The target is an Spx/MgsR family transcriptional regulator from Thiotrichaceae.

Target sequence: MIILYGISQCDTVRQARQWLDERAIAYTFHDWRQQGLNPVQLRAWVDEWGWENLVNRRSATWRNLPAITREKMDESLALAVMEDQPTLIKRPLLELGSRRLLGFDAAQWTRLFQN

Starting antibody Fv, numbered sequentially along its heavy (H:) and light (L:) chains, with target residues left unprefixed: VH: QVQLQESGPGLVKPSETLSLTCTVSGGSISNGYSYLGWIRQPPGKGLEWIGSIRNGGRTNYNPSLKSRVTISVDTSKNQFSLKMNSMTAADTAVYYCARRSQDFDDDDDGLDYNFFDYWGQGTLVTVSS VL: QSALTQPPSVSGAPGQRVAISCTGSSAFMFGVYGVHWYQQLPRTAPKLLIYGTSKRASGVPDRFSGSQSGTSASLVITGLQPEDEADYFCQSSDVRLRLKVFGTGTKVTVL

Folding the sequences together gives this model.
């Protein structure tokens, strides 16, 4: 089963969805803002990649965090902020069976789906 | 115009369970609502957040009350509810339901602010002791 | 302990400026949301005035303004009017505890 996570208004998420649709790849889209973010699942992603790799430091959400929050960020705080503000999470996130990919890269995805 | 109205008993005996319902009119509580909440205010005192429920059914509760509080939504009746177990005299307060409007869009960076801009009138709940 | 402390009361004559402080503990973070301010007229529910520290809610006059410095926030009312006599509460969040916290409240008296 293929699941794509993100926020539907995000350009990279739109690009990833278009890429899948053009290739008639069946998938489920989960919008974190509309459908909510599962904390147990977020915990699992943090365990796999680490919070530092999941946090999108280029996001407007990161820039709008108070400086003390950015300076004191640790795993516990990152989990709490990502739950409240899913726009802090790097997206899209693709689940493909047991594999997970963070971000959309058309060349990488083309190689992956050739198998 | 969105309106919220609390309903439930005005008097509860010690150790019993409080059950309050908030009925929303003038707009749906499903799809696009970010936050629905309960807040209380003891007579002559300040406001205390009890808990909230957001899209997807996720709840957050005040840690000091968490063990005895449940918030739920009934979208078919356009209502959300508060249950609070093991009431004591210290729980005597005006109870407000509140929500954040889904049409509040003054967030140019995609931030989901956690304020409450629509409130019910409040209902006084007295716990006799 | 997550707390927001406000002075119990402030007063001013019509036309004057009053300021209400909201001070958090050093361990308390205002998080992503900043500070929100509510006006509560006697025997009524609170009404949102300011959100995100300095943004006015719809219909709120520009004589109400907000700011923040460090762990302290301020609501300023200029051109004080009799209808401004009310209780005022700040609100913020302790993000780690997933807790919304209201301030202790300030009564504004118009002399």
């Amino acid at each position: 089963m293929i699941i794509l996570y993100g926020i539907s208004q995000c350009d990279t998420v739109r690009q990833a969805r278009q890429w899948l649709d053009e290739r008639a790849i069946a998938y489920t889209f989960h919008d974190w803002r509309q459908q909510g973010l599962n904390p147990v699942q977020l915990r699992a992603w943090v365990d796999e990649w680490g919070w530092e790799n999941l946090v999108n430091r280029r996001s407007a959400t990161w820039r709008n965090l108070p400086a003390i929050t950015r300076e004191k960020m640790d795993e516990s705080l990152a989990l709490a902020v990502m739950e409240d503000q899913p726009t802090l999470i790097k997206r899209p996130l693709l689940e493909l069976g047991s594999r997970r990919l963070l971000g959309f890269d058309a060349a990488q995805w083309t190689r992956l789906f050739q198998n | 115009q969105v309106q919220l109205q609390e309903s439930g008993p005005g008097l509860v005996k010690p150790s019993e369970t409080l059950s309050l319902t908030c009925t929303v009119s003038g707009g749906s509580i499903s799809n696009g609502y970010s936050y629905l909440g309960w807040i209380r205010q003891p007579p002559g005192k300040g406001l205390e957040w009890i808990g909230s429920i957001r899209n997807g059914g996720r709840t957050n509760y005040n840690p000091s009350l968490k063990s005895r509080v449940t918030i739920s939504v009934d979208t078919s009746k356009n209502q959300f509810s508060l249950k609070m177990n093991s009431m004591t005299a210290a729980d005597t307060a005006v109870y407000y339901c509140a929500r954040r409007s889904q049409d509040f869009d003054d967030d140019d960076d995609g931030l989901d602010y956690n304020f409450f801009d629509y409130w019910g009138q409040g209902t006084l709940v007295t716990v006799s002791s | 302990q997550s707390a927001l402390t406000q002075p119990p009361s402030v007063s001013g004559a019509p036309g004057q400026r009053v300021a209400i402080s909201c001070t958090g503990s050093s361990a308390f973070m205002f998080g992503v949301y900043g500070v929100h301010w509510y006006q509560q007229l006697p025997r009524t529910a609170p009404k949102l005035l300011i959100y995100g520290t300095s943004k006015r809610a719809s219909g709120v006059p520009d004589r109400f303004s907000g700011s923040q410095s460090g762990t302290s926030a301020s609501l300023v009312i200029t051109g004080l009017q009799p209808e401004d006599e009310a209780d005022y509460f700040c609100q913020s969040s302790d993000v780690r505890l997933r807790l919304k916290v209201f301030g202790t409240g300030t009564k504004v008296t118009v002399l």

Every structure here is computed, and each mutation's effect is inferred from the predicted interface rather than measured.

## Step 1: L:S26Y/L:R96A

Q: L:S26 has no stable contact, while L:R96 forms a salt bridge with the target's D74 and rests against L77. Is predicted binding lower or higher after L:S26Y/L:R96A?

A: Much lower. The antibody can no longer be placed reliably on the target. Alanine lacks arginine's charge and reach, a plausible cause, although the tyrosine may contribute.

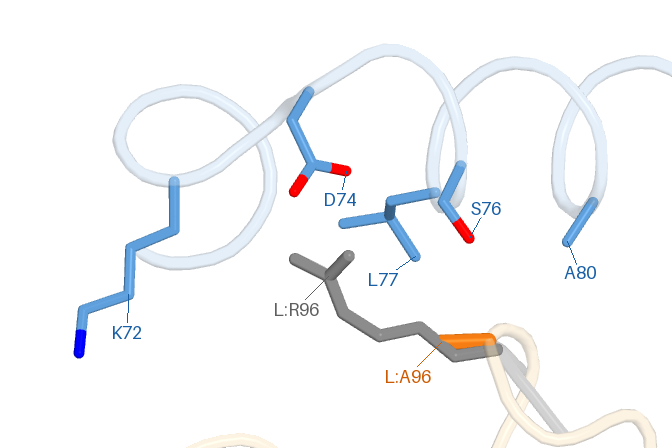
L:R96A near D74 and L77, with the old side chain gray, the new one orange and target residues blue. These views use one predicted model apiece and draw its polar contacts as dashes; only those that persist from model to model count as bonds in the text.

## Step 2: H:L111S/H:D112N

Q: In CDR-H3, H:L111 grazes T61, N64 and Q85, while H:D112 pairs with R33 and hydrogen-bonds through its backbone to Q85. Is H:L111S/H:D112N predicted to bind more strongly or more weakly than the parent, the best design so far?

A: Far more weakly. No dependable complex emerges. Giving up a hydrophobic side chain and a charge together probably leaves the loop too little grip.

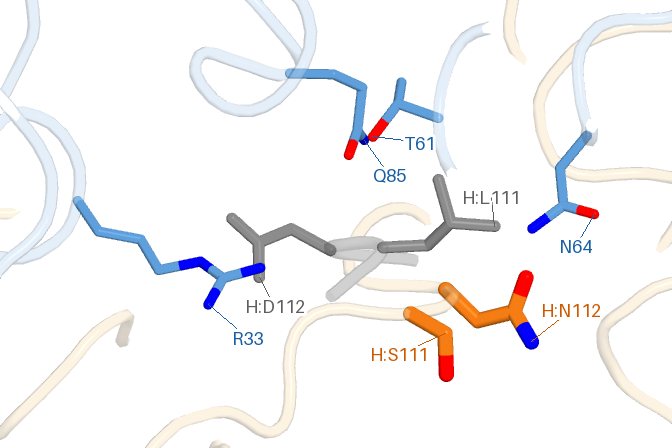
H:L111S/H:D112N laid onto the parent's pose, beside R33, T61, N64 and Q85.

## Step 3: H:D109Q/H:L111H

Q: H:D109 lies against N64, which H:L111 also brushes. What happens to predicted binding with H:D109Q/H:L111H?

A: It deteriorates. The antibody shifts, H:Q109 hydrogen-bonds to N56 and through its backbone to R91, and H:H111 meets T61 and N64. The light chain loses packing against L77 and A80, which may outweigh those gains.

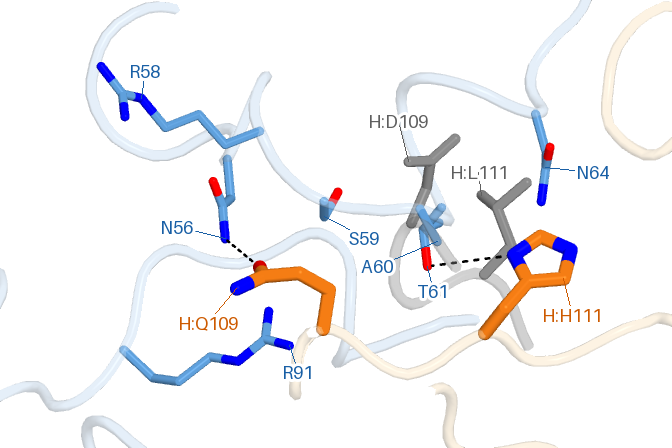
H:D109Q/H:L111H near N56, T61, N64 and R91, with the parent laid onto the new pose.

## Step 4: H:D112N/L:R96E

Q: H:D112 and L:R96 form salt bridges with R33 and D74, respectively. Is H:D112N/L:R96E expected to keep, gain or lose binding?

A: It is likely to lose binding. The pose moves and both bridges disappear, despite some new heavy-chain packing. L:E96 still contacts L77 but sits close to D74, where the two negative charges probably repel.

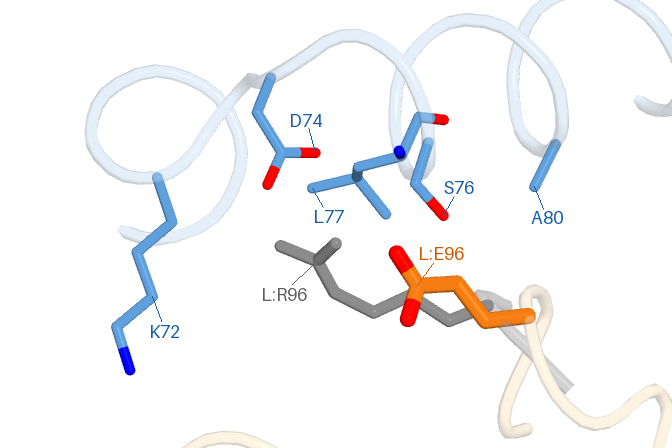
L:R96E beside D74, S76 and L77.

## Step 5: L:R96G/L:R98N

Q: In CDR-L3, L:R96 pairs with D74, while L:R98 lies across A80 and pairs with E83. Would L:R96G/L:R98N be predicted to bind better or worse than the parent?

A: Far worse, with no convincing docked arrangement. These two acidic target residues seem to favor positive partners, and glycine may also loosen the loop.

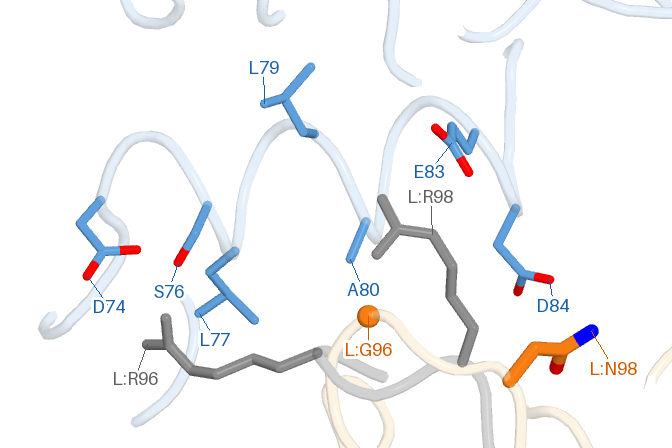
L:R96G/L:R98N near D74, L77, A80 and E83.

## Step 6: H:R58A/L:V95R

Q: H:R58 touches P39 and forms another salt bridge with E83, and L:V95 sits against L77 and A80. Is modelled binding lower or higher after H:R58A/L:V95R?

A: Much lower, and the antibody's placement becomes uncertain. Removing a salt bridge could be responsible, as could pushing a long, charged side chain onto a hydrophobic patch.

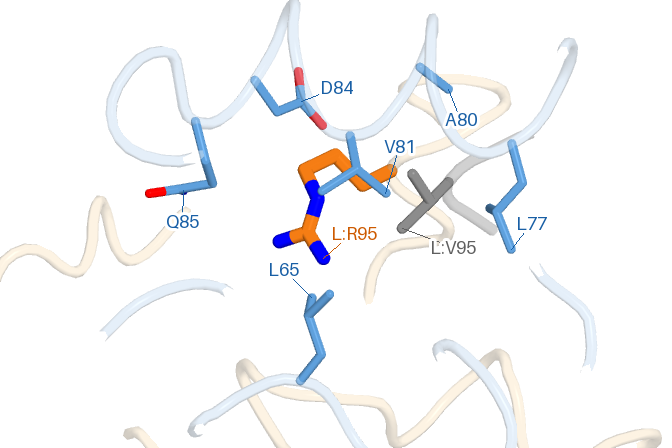
L:V95R laid onto the parent's pose, near L77, A80 and V81.

## Step 7: H:N55Y/H:D107Y

Q: H:N55 in CDR-H2 skims the stretch from R33 to G36, and H:D107 has no consistent contact. Which better describes H:N55Y/H:D107Y in the prediction: a stronger binder than the parent, or a weaker one?

A: A stronger binder, and it becomes the parent. H:Y55 only brushes Q35 and G36, and H:Y107 finds no steady partner, but H:G32 gains a backbone-to-backbone hydrogen bond with Q34. The benefit may be indirect, and neither mutation can be credited alone.

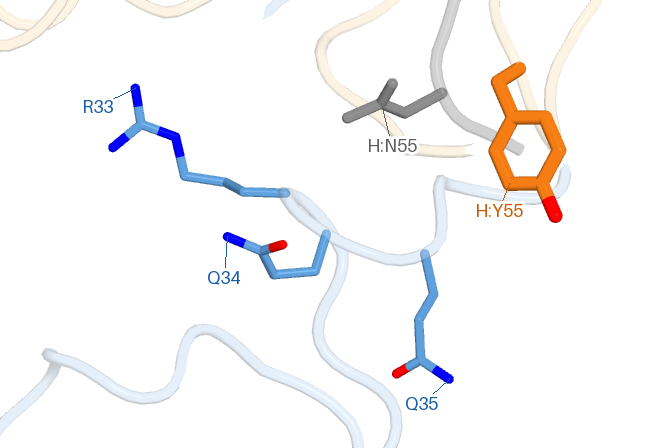
H:N55Y beside R33, Q34 and Q35.

## Step 8: H:G110T/L:L97A

Q: The backbone of H:G110 hydrogen-bonds to T61, while L:L97 makes no lasting contact. What happens to computed binding with H:G110T/L:L97A?

A: It improves, and both mutations are carried forward. H:T110 lightly touches A60, T61, N64, Q85 and T87, and L:A97 remains unengaged. These contacts do not explain the gain.

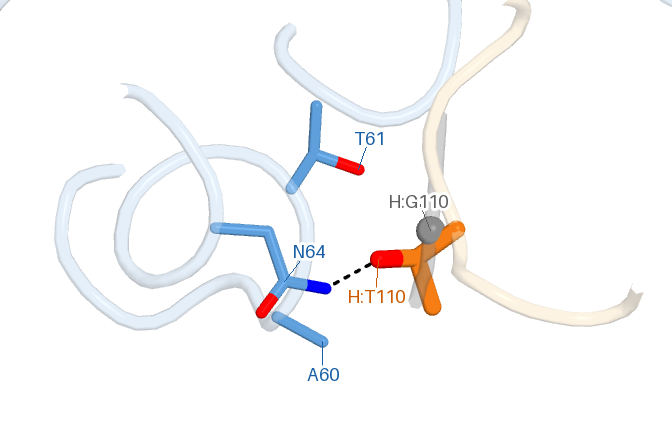
H:G110T beside A60, T61 and N64.

## Step 9: H:Y33H/H:L111T

Q: H:Y33 in CDR-H1 leans on the target's R33, and H:L111 now packs against N64 and Q85. Should we expect H:Y33H/H:L111T to keep, gain or lose binding?

A: It is predicted to lose a great deal, with no trustworthy pose. Both replacements are smaller and more polar, so reduced packing is a reasonable guess.

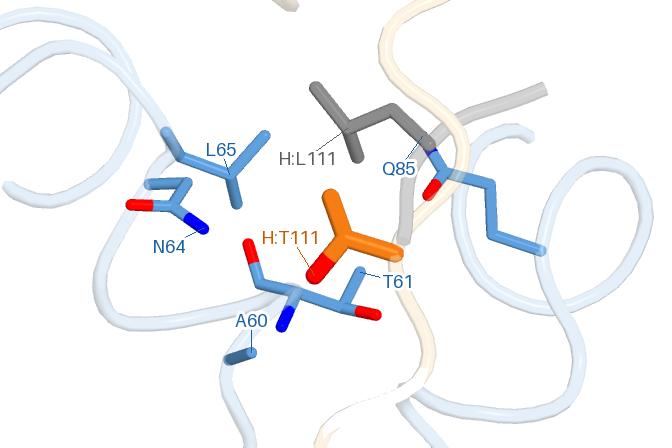
H:L111T among T61, N64, L65 and Q85.

## Step 10: H:T110K/L:Y33I

Q: H:T110 makes only glancing contacts, whereas L:Y33 in CDR-L1 packs against and hydrogen-bonds to both D84 and Q85. Would H:T110K/L:Y33I be expected to bind better or worse than the parent?

A: Worse. In a shifted pose, the backbone of H:K110 bonds to R33, but L:I33 scarcely reaches Q85, and L:R96 loses a hydrogen bond to S76. Isoleucine probably cannot replace tyrosine's ring and hydroxyl, though the lysine may share the blame.

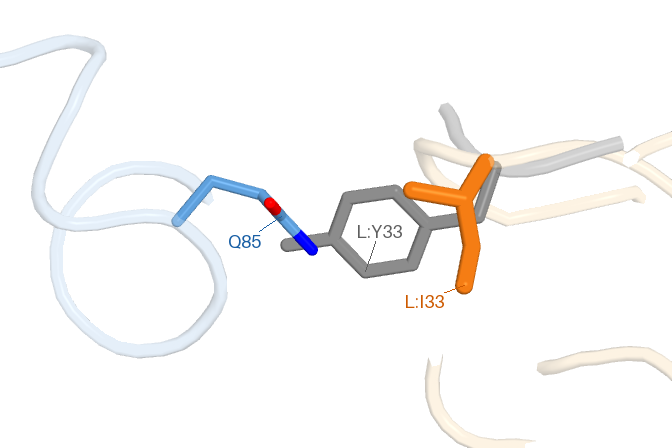
L:Y33I near Q85, with the parent laid onto the new pose.

## Step 11: L:Y33F/L:R98K

Q: L:Y33 engages D84 and Q85, and L:R98 engages A80 and E83. Is predicted binding lower or higher after L:Y33F/L:R98K?

A: Lower. Phenylalanine keeps the packing but loses both hydrogen bonds, while lysine keeps the E83 salt bridge but loses the packing against A80. Even conservative swaps remove specific interactions, and either loss could matter here.

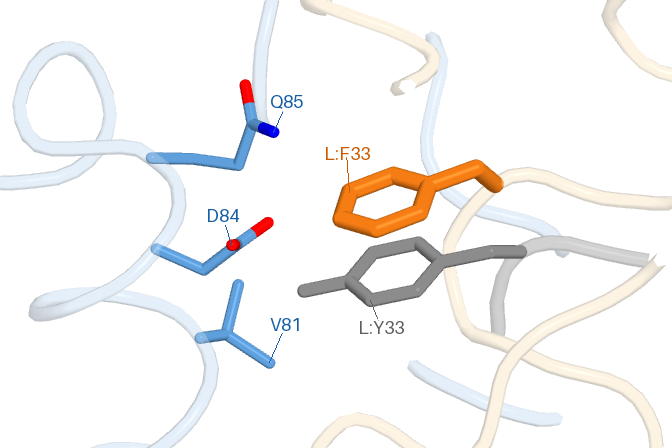
L:Y33F beside V81, D84 and Q85.

## Step 12: H:D106E/L:F28D

Q: H:D106 has no regular partner on the target, and L:F28 rests on L77. Is H:D106E/L:F28D modelled as a stronger binder than the parent, or a weaker one?

A: A stronger one, so it becomes the parent. Neither new residue holds a steady contact, but L:V32 now packs against L77. CDR-L1 may settle more favorably without the bulky ring, although the two mutations' effects cannot be separated.

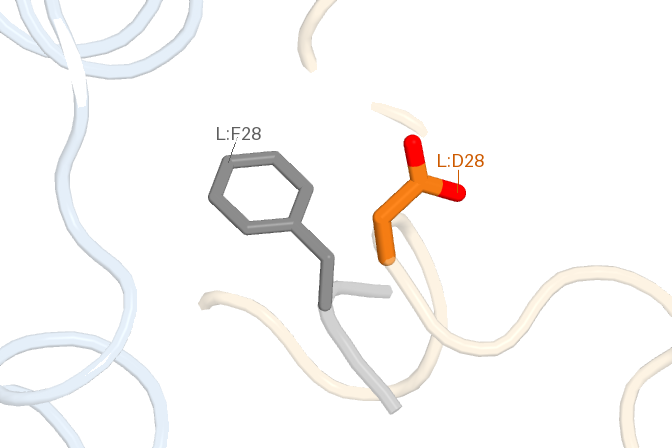
L:F28D with the parent laid onto the new pose and no target residue close enough to draw.

## Step 13: H:D109H/H:T110L

Q: H:D109 now nestles against S59, A60 and T87, hydrogen-bonds with A60 and T61, and forms a salt bridge with R91. H:T110 grazes A60, T61 and N64. What happens to predicted binding with H:D109H/H:T110L?

A: It deteriorates sharply, leaving no reliable pose. Histidine is larger and lacks the negative charge, so it probably cannot reproduce aspartate's network. The leucine's share is unknown.

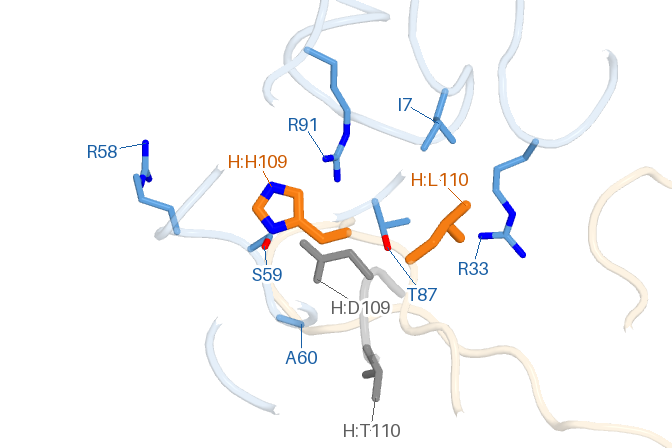
H:D109H/H:T110L near S59, A60, T87 and R91.

## Step 14: H:N31S/H:N114R

Q: H:N31 has no stable contact, and H:N114 hydrogen-bonds to D84. Is H:N31S/H:N114R expected to keep, gain or lose binding?

A: It is likely to keep about the same binding, and the parent stays. H:S31 remains unengaged, while H:R114 forms a salt bridge with D84 and bonds to its backbone. The added charge may bring little because H:R54 already pairs with D84.

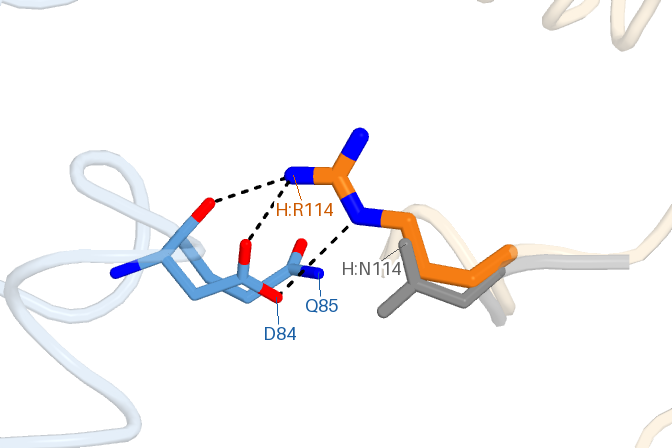
H:N114R beside D84 and Q85.

## Step 15: H:G32R/L:G31L

Q: H:G32 just reaches R33, and L:G31 skims P66 and T69. Would H:G32R/L:G31L be predicted to bind better or worse than the parent?

A: Far worse. L:L31 gains packing against I68, T69, K72 and L77, but H:R32 finds no steady partner, H:Y33 loses Q9 and R33, and H:L111 loses its packing against T61. Added bulk at one or both glycines may displace useful heavy-chain contacts.

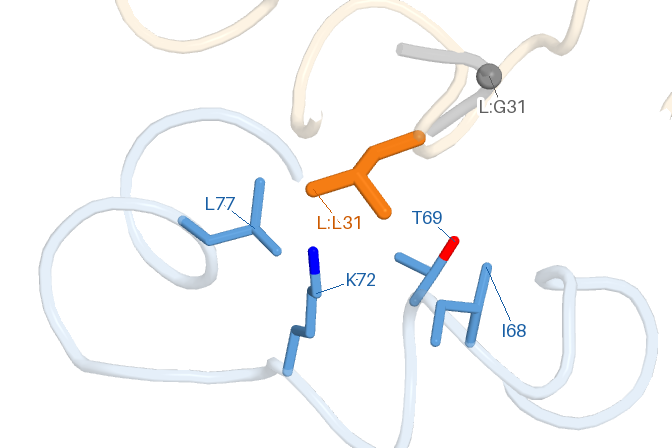
L:G31L among I68, T69, K72 and L77.

## Step 16: L:Y33I/L:R96I

Q: L:Y33 now lies against L65 and V81 as well as bonding to D84 and Q85, and L:R96 holds D74 and S76. Is computed binding lower or higher after L:Y33I/L:R96I?

A: Much lower. L:I33 makes only faint contacts, and L:I96 rests on A80 instead. Hydrophobic side chains apparently cannot make up for the lost hydrogen bonds and salt bridge.

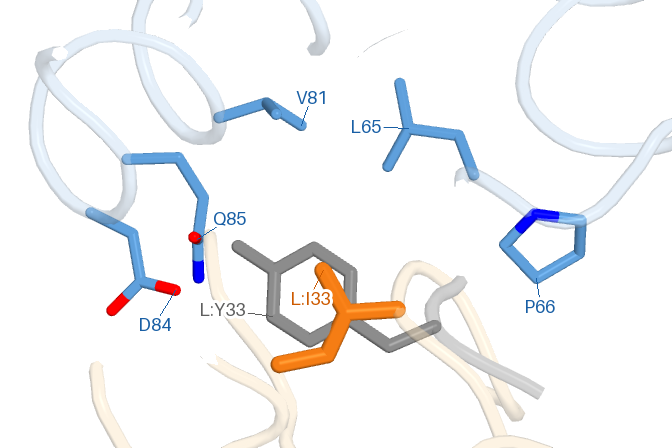
L:Y33I near L65, V81, D84 and Q85.

## Step 17: H:N114Y/L:G34Y

Q: H:N114 bonds to D84, and L:G34 brushes P66. Is H:N114Y/L:G34Y predicted to be a stronger binder than the parent, or a weaker one?

A: A weaker one. H:Y114 packs against D84 and bonds to its backbone, and L:Y34 bonds to the backbone of N64. Other contacts are traded: H:T110 gains backbone hydrogen bonds, while H:Y55, H:D109 and H:L111 each lose an interaction. Accommodating the rings may disturb the existing fit.

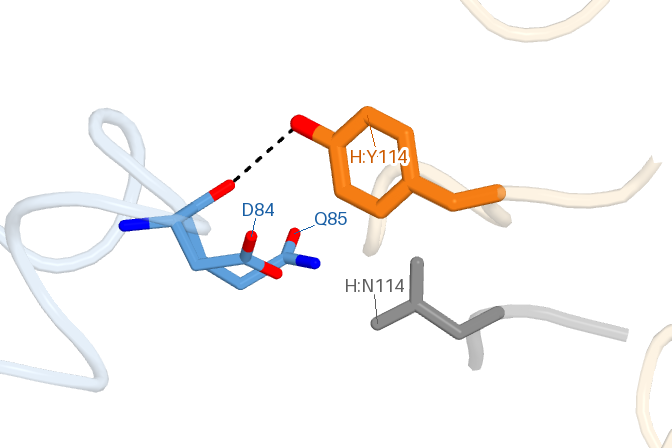
H:N114Y beside D84 and Q85.

## What the predictions favor

The best design comes from step 12 and carries H:N55Y/H:D106E/H:D107Y/H:G110T/L:F28D/L:L97A. It is predicted to bind far better than the start, with a confidently modelled interface.

Final sequence: VH: QVQLQESGPGLVKPSETLSLTCTVSGGSISNGYSYLGWIRQPPGKGLEWIGSIRYGGRTNYNPSLKSRVTISVDTSKNQFSLKMNSMTAADTAVYYCARRSQDFDEYDDTLDYNFFDYWGQGTLVTVSS VL: QSALTQPPSVSGAPGQRVAISCTGSSADMFGVYGVHWYQQLPRTAPKLLIYGTSKRASGVPDRFSGSQSGTSASLVITGLQPEDEADYFCQSSDVRARLKVFGTGTKVTVL

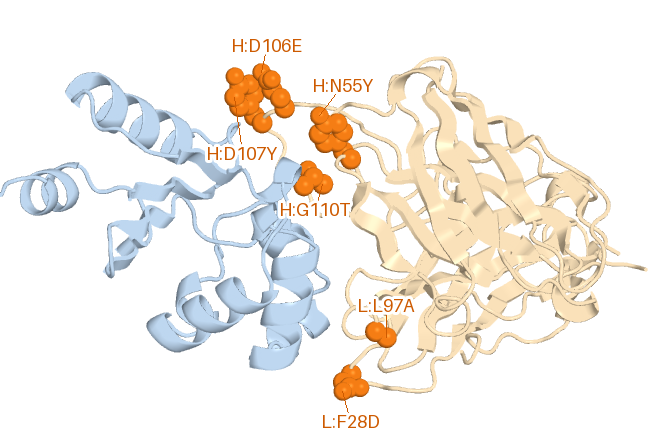
The final complex, with the target pale blue, the binder pale orange and side chains that differ from the start as orange spheres.

The predictions favor positive partners for the target's acidic residues: L:R96 for D74, L:R98 for E83 and H:R54 for D84. Beside them, they favor a small hydrophobic L:V95 against A80 and V81, and a tyrosine at L:33 that offers both ring and hydroxyl to D84 and Q85. In the heavy chain, they favor a compact, acidic H:D109 facing R91, a hydrophobic H:L111 among T61, N64, L65 and Q85, and an aromatic H:Y33 against R33.

Because the mutations come in pairs, these individual preferences remain inferences. The predicted gains arise at positions with few or no contacts. The predictions argue against removing or reversing the CDR-L3 charges, making H:L111 polar, replacing L:Y33, or adding bulk at H:G32, L:G31 and L:G34, even when new contacts appear.